Reshaping a nanobody against a DUF4365 domain-containing protein

The target is a DUF4365 domain-containing protein from Chromobacteriaceae: MTAWRLVAYKQLNARQKENYNFQKLAAALADYGFNCLRLTDDWEGADFIACHVDGQTFLKVQLKGRLAFDRKYCGKNIHIAFRDGDHFYLYPHDVLLNDVMALGLVKGSDSWEQKGTYHFSSLSQKQLNLLRPYRIAPYRR

The starting binder is a nanobody: QVQLQESGGGLVQAGGSLRLSCAASGNIIIFINMGWYRQAPGKEREFVAAITGDGRTNYADSVKGRFTISRDNAKNTVYLQMNSLKPEDTAVYYCASLLINYWGQGTQVTVSS

Computed backbone of the complex, before any changes:
């Protein structure tokens, strides 16, 4: 019996869920040399800055609950991260937006054309293949 | 900082072959998932091929069966072998480090009829 009780994710409120997911993502990124600095405001559309130990690589990251695109991130060099199952994905917003539009998605939809937002409730195999290069993979020795 | 240097572009006749190289340099301590994109004049940059650090590949439908992406981890180099080239393949080809969104300067490929 452990000395500490687990808390179910569903018992967390929205802010607690965001903090929980941030800590899990930051732990995964640590294996790849990133220190993640949480921002106090929605600074430039980012929730945190991922700073690499090389001293030169910095990513502005917005944490989302799913694969999503927003016109307000266009042109801002924003990365999006989200959790799907036991994996995190971290993708450059504009690059992946262009790639999914080339598959015939997003452009022309009511949500994108009217609201400037688009998100996926589930991921097809084609979308998973497109996302594979952006998965936070296990470190190998 | 990671630096990407493309090479191997040039002029080739339709049906010919070229091999592009992308050498990554700098003190890289993370796995790099690499890709090739291309951009023809007046067109949007389009995805060509990607390879993960563990060697899994992905291709645009327009190049499947003709192009092969590969990597040599000892040299930190990614290759794009382009066979059965068509005039439609004429473009500037860019190498990219996909996870960190870092791009090379590009190399011109021109396929004459």
């Amino acid at each position: 019996m452990t000395a500490w009780r687990l808390v179910a994710y569903k018992q967390l409120n929205a802010r607690q869920k965001e903090n929980y997911n941030f800590q899990k993502l930051a732990a995964a990124l640590a294996d790849y040399g990133f220190n993640c600095l949480r921002l106090t405001d929605d600074w430039e559309g980012a929730d945190f800055i991922a700073c690499h130990v090389d001293g030169q690589t910095f990513l502005k990251v917005q944490l989302k609950g799913r694969l999503a695109f927003d016109r307000k991130y266009c042109g801002k060099n924003i990365h999006i991260a989200f959790r799907d199952g036991d994996h995190f994905y971290l993708y450059p917003h504009d690059v992946l937006l262009n790639d999914v539009m080339a598959l015939g998605l997003v452009k022309g939809s009511d949500s994108w054309e009217q609201k400037g937002t688009y998100h996926f409730s589930s991921l097809s195999q084609k979308q998973l293949n497109l996302l594979r290069p952006y998965r936070i993979a296990p470190y190998r020795r | 900082q990671v630096q990407l240097q493309e090479s191997g572009g040039g002029l080739v006749q339709a049906g010919g072959s070229l091999r592009l190289s992308c050498a990554a340099s700098g003190n890289i301590i993370i796995f790099i998932n690499m890709g090739w994109y291309r951009q023809a004049p007046g067109k949007e940059r389009e995805f060509v091929a990607a390879i993960t650090g563990d060697g899994r590949t992905n291709y645009a439908d327009s190049v499947k069966g003709r192009f092969t992406i590969s990597r040599d981890n000892a040299k930190n180099t990614v290759y794009l072998q382009m066979n059965s080239l068509k005039p439609e393949d004429t473009a500037v080809y860019y190498c990219a480090s996909l996870l960190i969104n870092y791009w090379g300067q590009g190399t011109q490929v021109t396929v004459s009829s």

All structures and binding outcomes here come from computation, and none has been measured. Numbering is sequential along each chain, without an antibody scheme. Residues belong to the binder unless marked as the target's.

The site includes target loop residues P133, Y134 and R135, helix residues Y32, V95, D99 and R132, and strand residues H52, L59, H79 and P92. Initially, CDR1 touches target H52 and P133, CDR2 meets target R132 and P133, and CDR3 spans the loop and strands. Framework Y37 hydrogen-bonds to target D99. Each mutant is compared with the parent sequence, meaning the best design so far.

T52->S, in CDR2, makes the modelled interaction much weaker. Threonine rests against target R132, whereas serine keeps no steady contact. Both carry a hydroxyl, so the loss probably traces to threonine's methyl group, which adds packing surface and restricts motion.

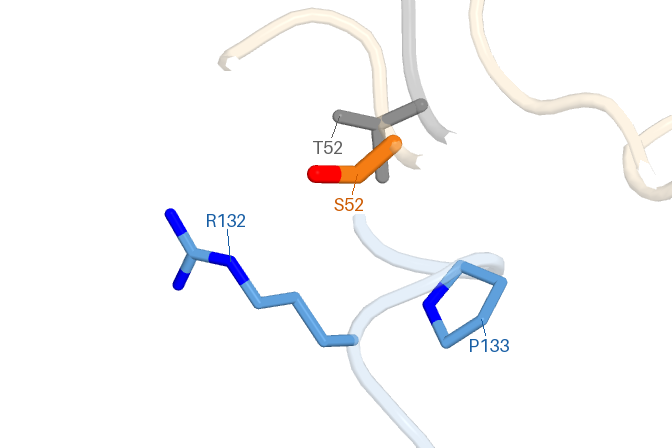
T52->S near target R132 and P133, with the old side chain gray, the new one orange and target residues blue. Dashes in these pictures mark polar contacts in a single prediction; only those that persist from model to model count as bonds in the text.

F31->Y in CDR1 with A50->V in CDR2 scores far below the parent sequence. F31 has no steady contact, while A50 lies against target P133. Valine may crowd that proline, but the mutant cannot be placed reliably, and either replacement could be responsible.

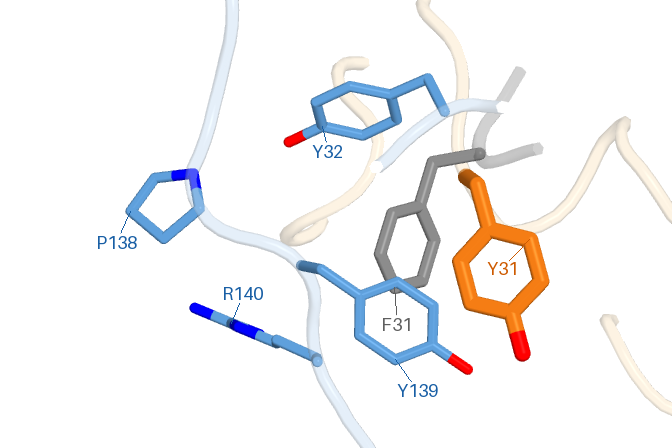
F31->Y laid onto the parent's pose, near target Y32 and Y139.

L98->R, in CDR3, is predicted to be very harmful. Like leucine, arginine touches target P133 and Y134, and it adds a salt bridge to target D99. However, the binder shifts, parting Y37 from target D99 and breaking a backbone hydrogen bond from framework R45 to target N98. The bridge and the contacts gained elsewhere apparently cannot repay those losses.

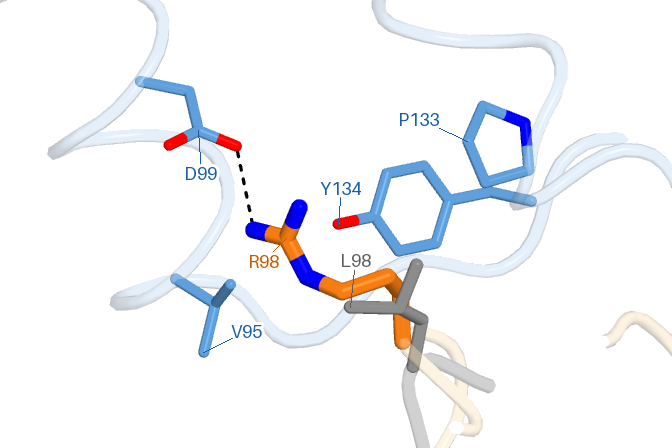
L98->R with target D99, P133 and Y134.

With F31->Y and the CDR3 replacement L99->Y, the nanobody is much less likely to bind, by the model. L99 sits against target Y134 while its backbone hydrogen-bonds to target H79. A bulky ring might disturb this arrangement, although the mutant's pose is uncertain and F31->Y may contribute.

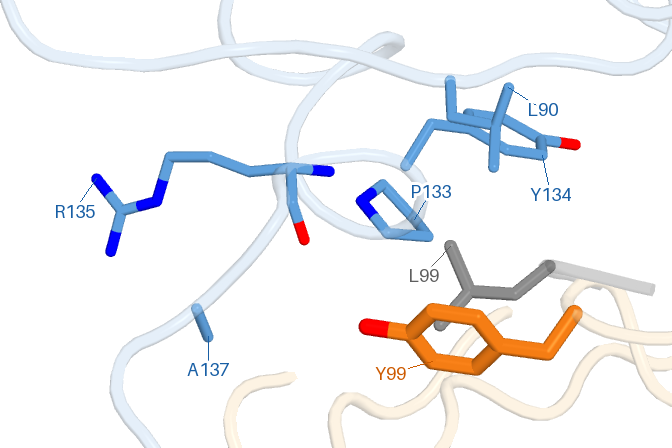
L99->Y laid onto the parent's pose, near target L90 and Y134.

N33->H, in CDR1, scores far below the parent sequence. Asparagine touches target P133 and hydrogen-bonds to its backbone. No dependable pose emerges for histidine, whose ring can also form hydrogen bonds but plausibly lacks the small amide's fit.

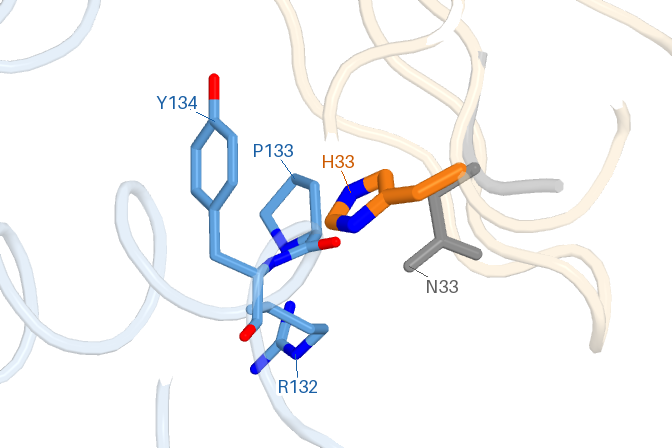
N33->H laid onto the parent's pose, beside target R132, P133 and Y134.

Pairing L98->M with I100->F in CDR3 greatly weakens the modelled interaction. L98 covers target P133 and Y134, and I100 meets target L59. Both replacements stay hydrophobic, which suggests that shape matters too, though the new contacts cannot be established.

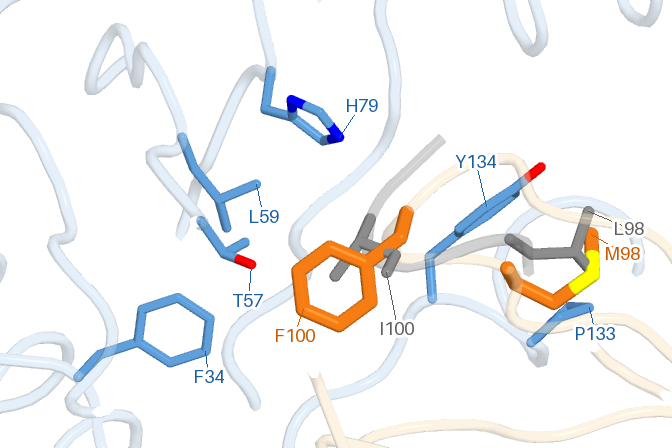
L98->M and I100->F with target L59, P133 and Y134.

I30->M in CDR1 with I100->S is predicted to do considerable harm. I30 only grazes target Y32 and H52, while a small, polar serine at 100 would probably give up the hydrophobic contact with target L59. Without a trustworthy pose or separate mutants, that explanation stays tentative.

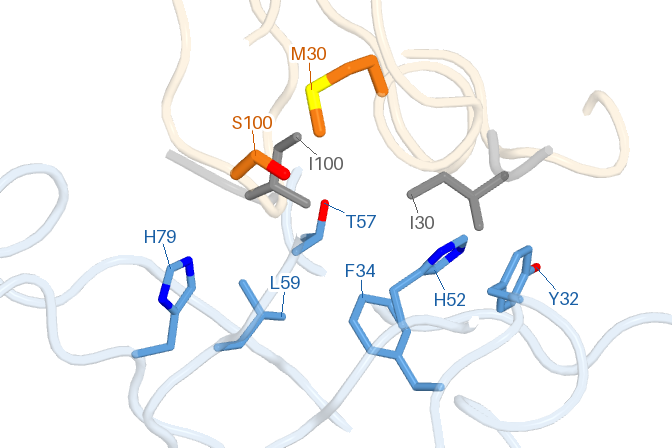
I30->M and I100->S with target Y32, H52 and L59.

D54->G in CDR2 with N101->D in CDR3 scores far below the parent sequence. Binder D54 has no steady partner, and N101 leans on target P92. Glycine could loosen its loop, or a charge beside the proline could be costly to strip of water. The mutant's placement is too uncertain to tell.

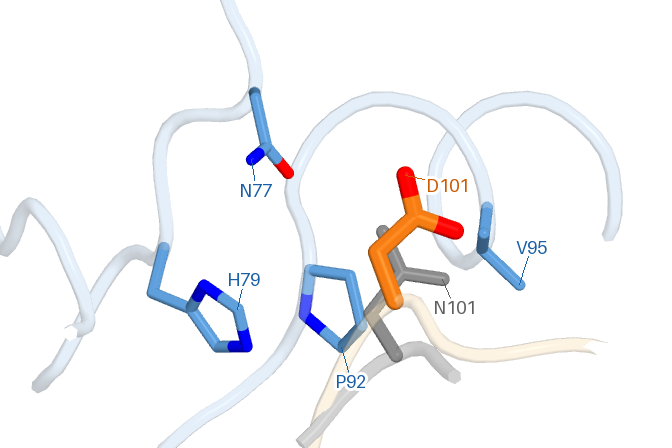
N101->D laid onto the parent's pose, near target H79 and P92.

N33->F with T52->E makes binding much less likely, by the model. Phenylalanine touches target R132 and P133 but cannot keep asparagine's hydrogen bond. Glutamate trades threonine's contact with target R132 for a salt bridge to target R135. The binder shifts and gains some packing, yet Y37 and R45 lose their hydrogen bonds to the target, as with L98->R.

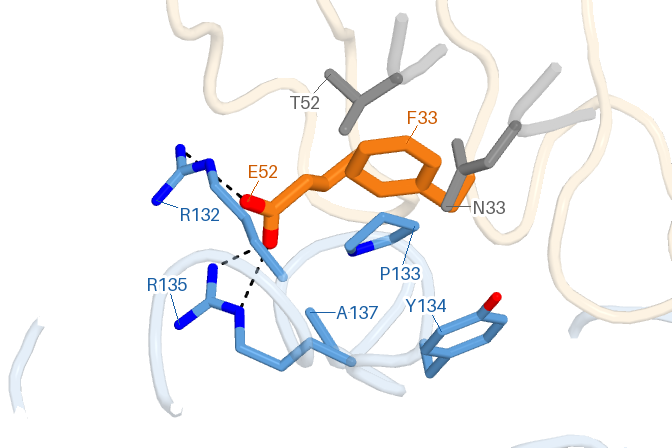
N33->F and T52->E with target R132, P133 and R135.

Under N33->W and N101->F, the modelled interaction gets far weaker. Large aromatics replace the small amides beside target P133 and P92, and no convincing pose results. Crowding at either spot is plausible. The starting design remains the parent sequence.

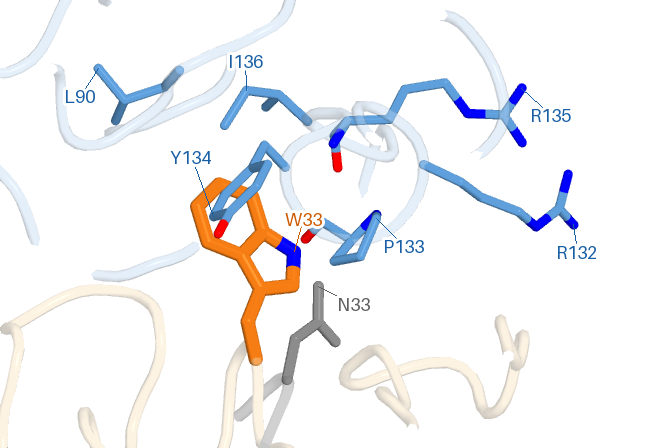
N33->W with target P133, Y134 and R135.

G53->S, in CDR2, is predicted to be helpful. Neither residue steadily touches the target, so direct contacts do not explain the gain. Nearby N58 now reaches target N129, perhaps because serine, being less flexible than glycine, steadies the loop. S53 joins the parent sequence.

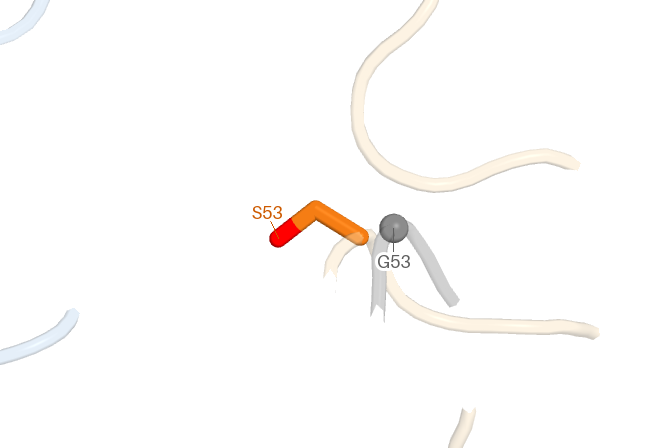
G53->S, with no target residue close enough to draw.

L98->A scores far below this new parent sequence. Alanine's lone methyl probably cannot cover target P133 and Y134 as leucine does, and the model settles on no clear pose.

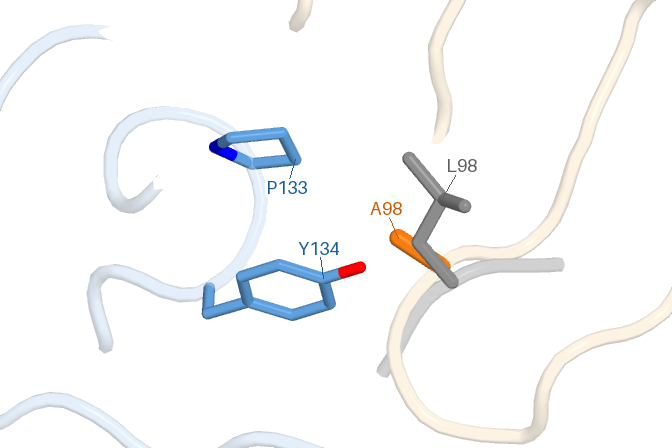
L98->A with target P133 and Y134.

N58->T in CDR2 with L98->V weakens the modelled interaction. Threonine keeps the contact with target N129 and adds a hydrogen bond to target R132, while valine still touches target P133 and Y134. Other contacts appear along that target loop, but Y37 leaves target D99 for target Y134. That loss may outweigh the gains, and the pair is not kept.

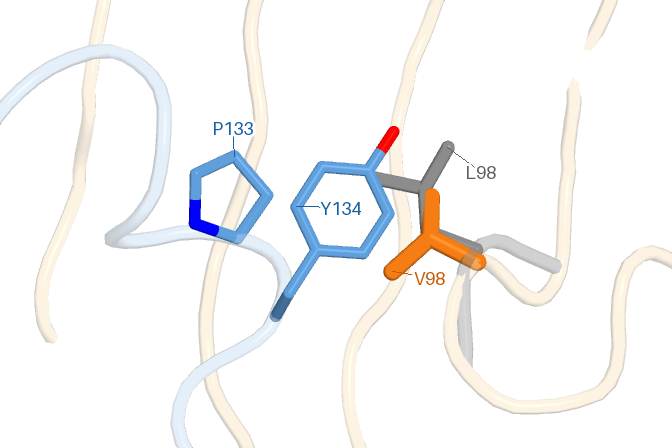
L98->V with target P133 and Y134.

R56->E with N58->T, both in CDR2, strengthens the modelled interaction. R56 holds a positive charge against target R132, whereas glutamate forms salt bridges with target R132 and R135. Position 58 exchanges its contact with target N129 for a hydrogen bond to target R132. N33 gains a hydrogen bond to the backbone of target R135, and Y37 gains one to target Y134 without leaving target D99. Turning repulsion into attraction is a likely explanation, although neither replacement is tested alone. Both enter the parent sequence.

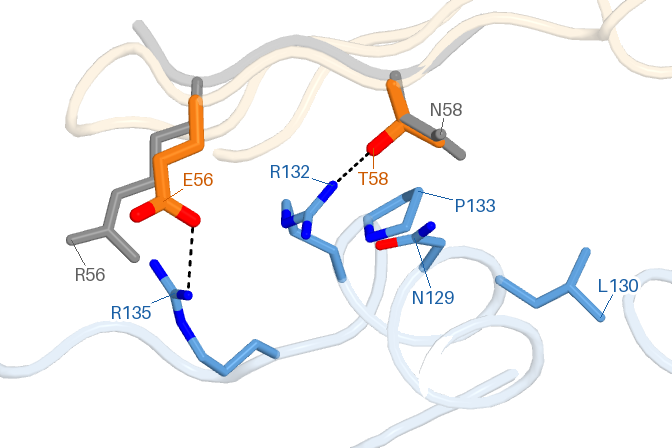
R56->E and N58->T with target N129, R132 and R135.

I29->V in CDR1 with A50->G scores above the parent sequence. Valine keeps isoleucine's contacts with target F34 and H52. Glycine gives up alanine's contact with target P133, which framework F47 now touches. T52 and S53 gain hydrogen bonds to target R135 and Y32 respectively, while T52 stops packing against target R132, and N33 against target P133. Smaller side chains may let their neighbours settle differently, but the credit belongs to the pair, and both are kept.

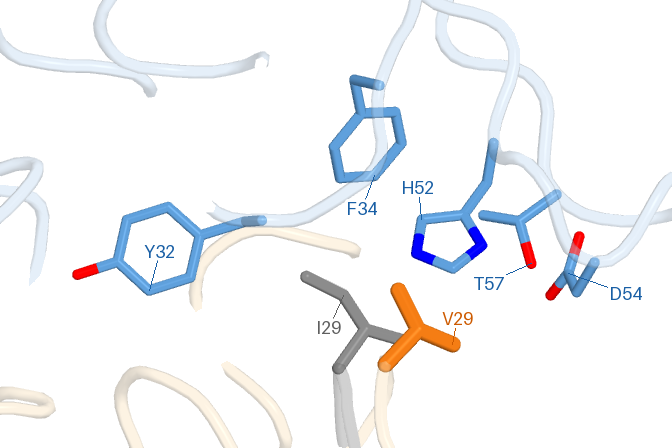
I29->V with target Y32, F34 and H52.

The best design combines I29->V, A50->G, G53->S, R56->E and N58->T. It scores far above the start, with a confidently predicted interface: QVQLQESGGGLVQAGGSLRLSCAASGNIVIFINMGWYRQAPGKEREFVAGITSDGETTYADSVKGRFTISRDNAKNTVYLQMNSLKPEDTAVYYCASLLINYWGQGTQVTVSS

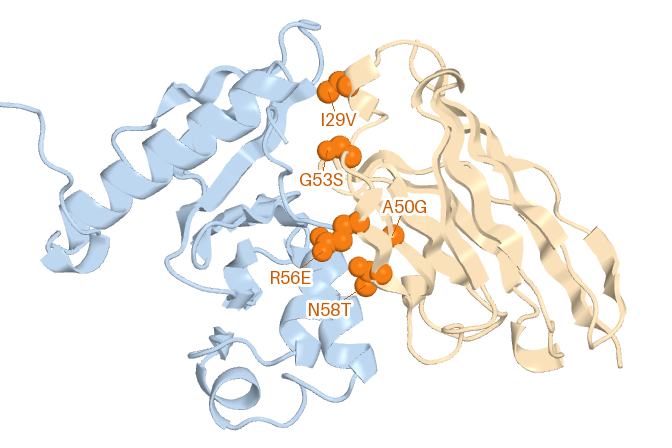
The whole final complex, with the target pale blue, the binder pale orange and changed side chains as orange spheres.

Against this target, the predictions favor a close fit around its P133 and Y134: leucine at binder position 98 for packing, and asparagine at 33 for hydrogen bonds to the target backbone. They favor an acidic CDR2 opposite target R132 and R135, where E56 and binder D54 form salt bridges, accompanied by T52, S53, T58 and a tiny residue at 50. Hydrophobic V29, L99, I100 and W103, along with neutral N101, cover the target's strands and its V95, though their individual contributions are not isolated.

The predictions argue against rings at 33, against shrinking or charging L98, and against trimming T52 to serine. They also caution against judging a new salt bridge or hydrogen bond by itself, since every mutant seen to gain one while separating Y37 from target D99 scores below its parent sequence.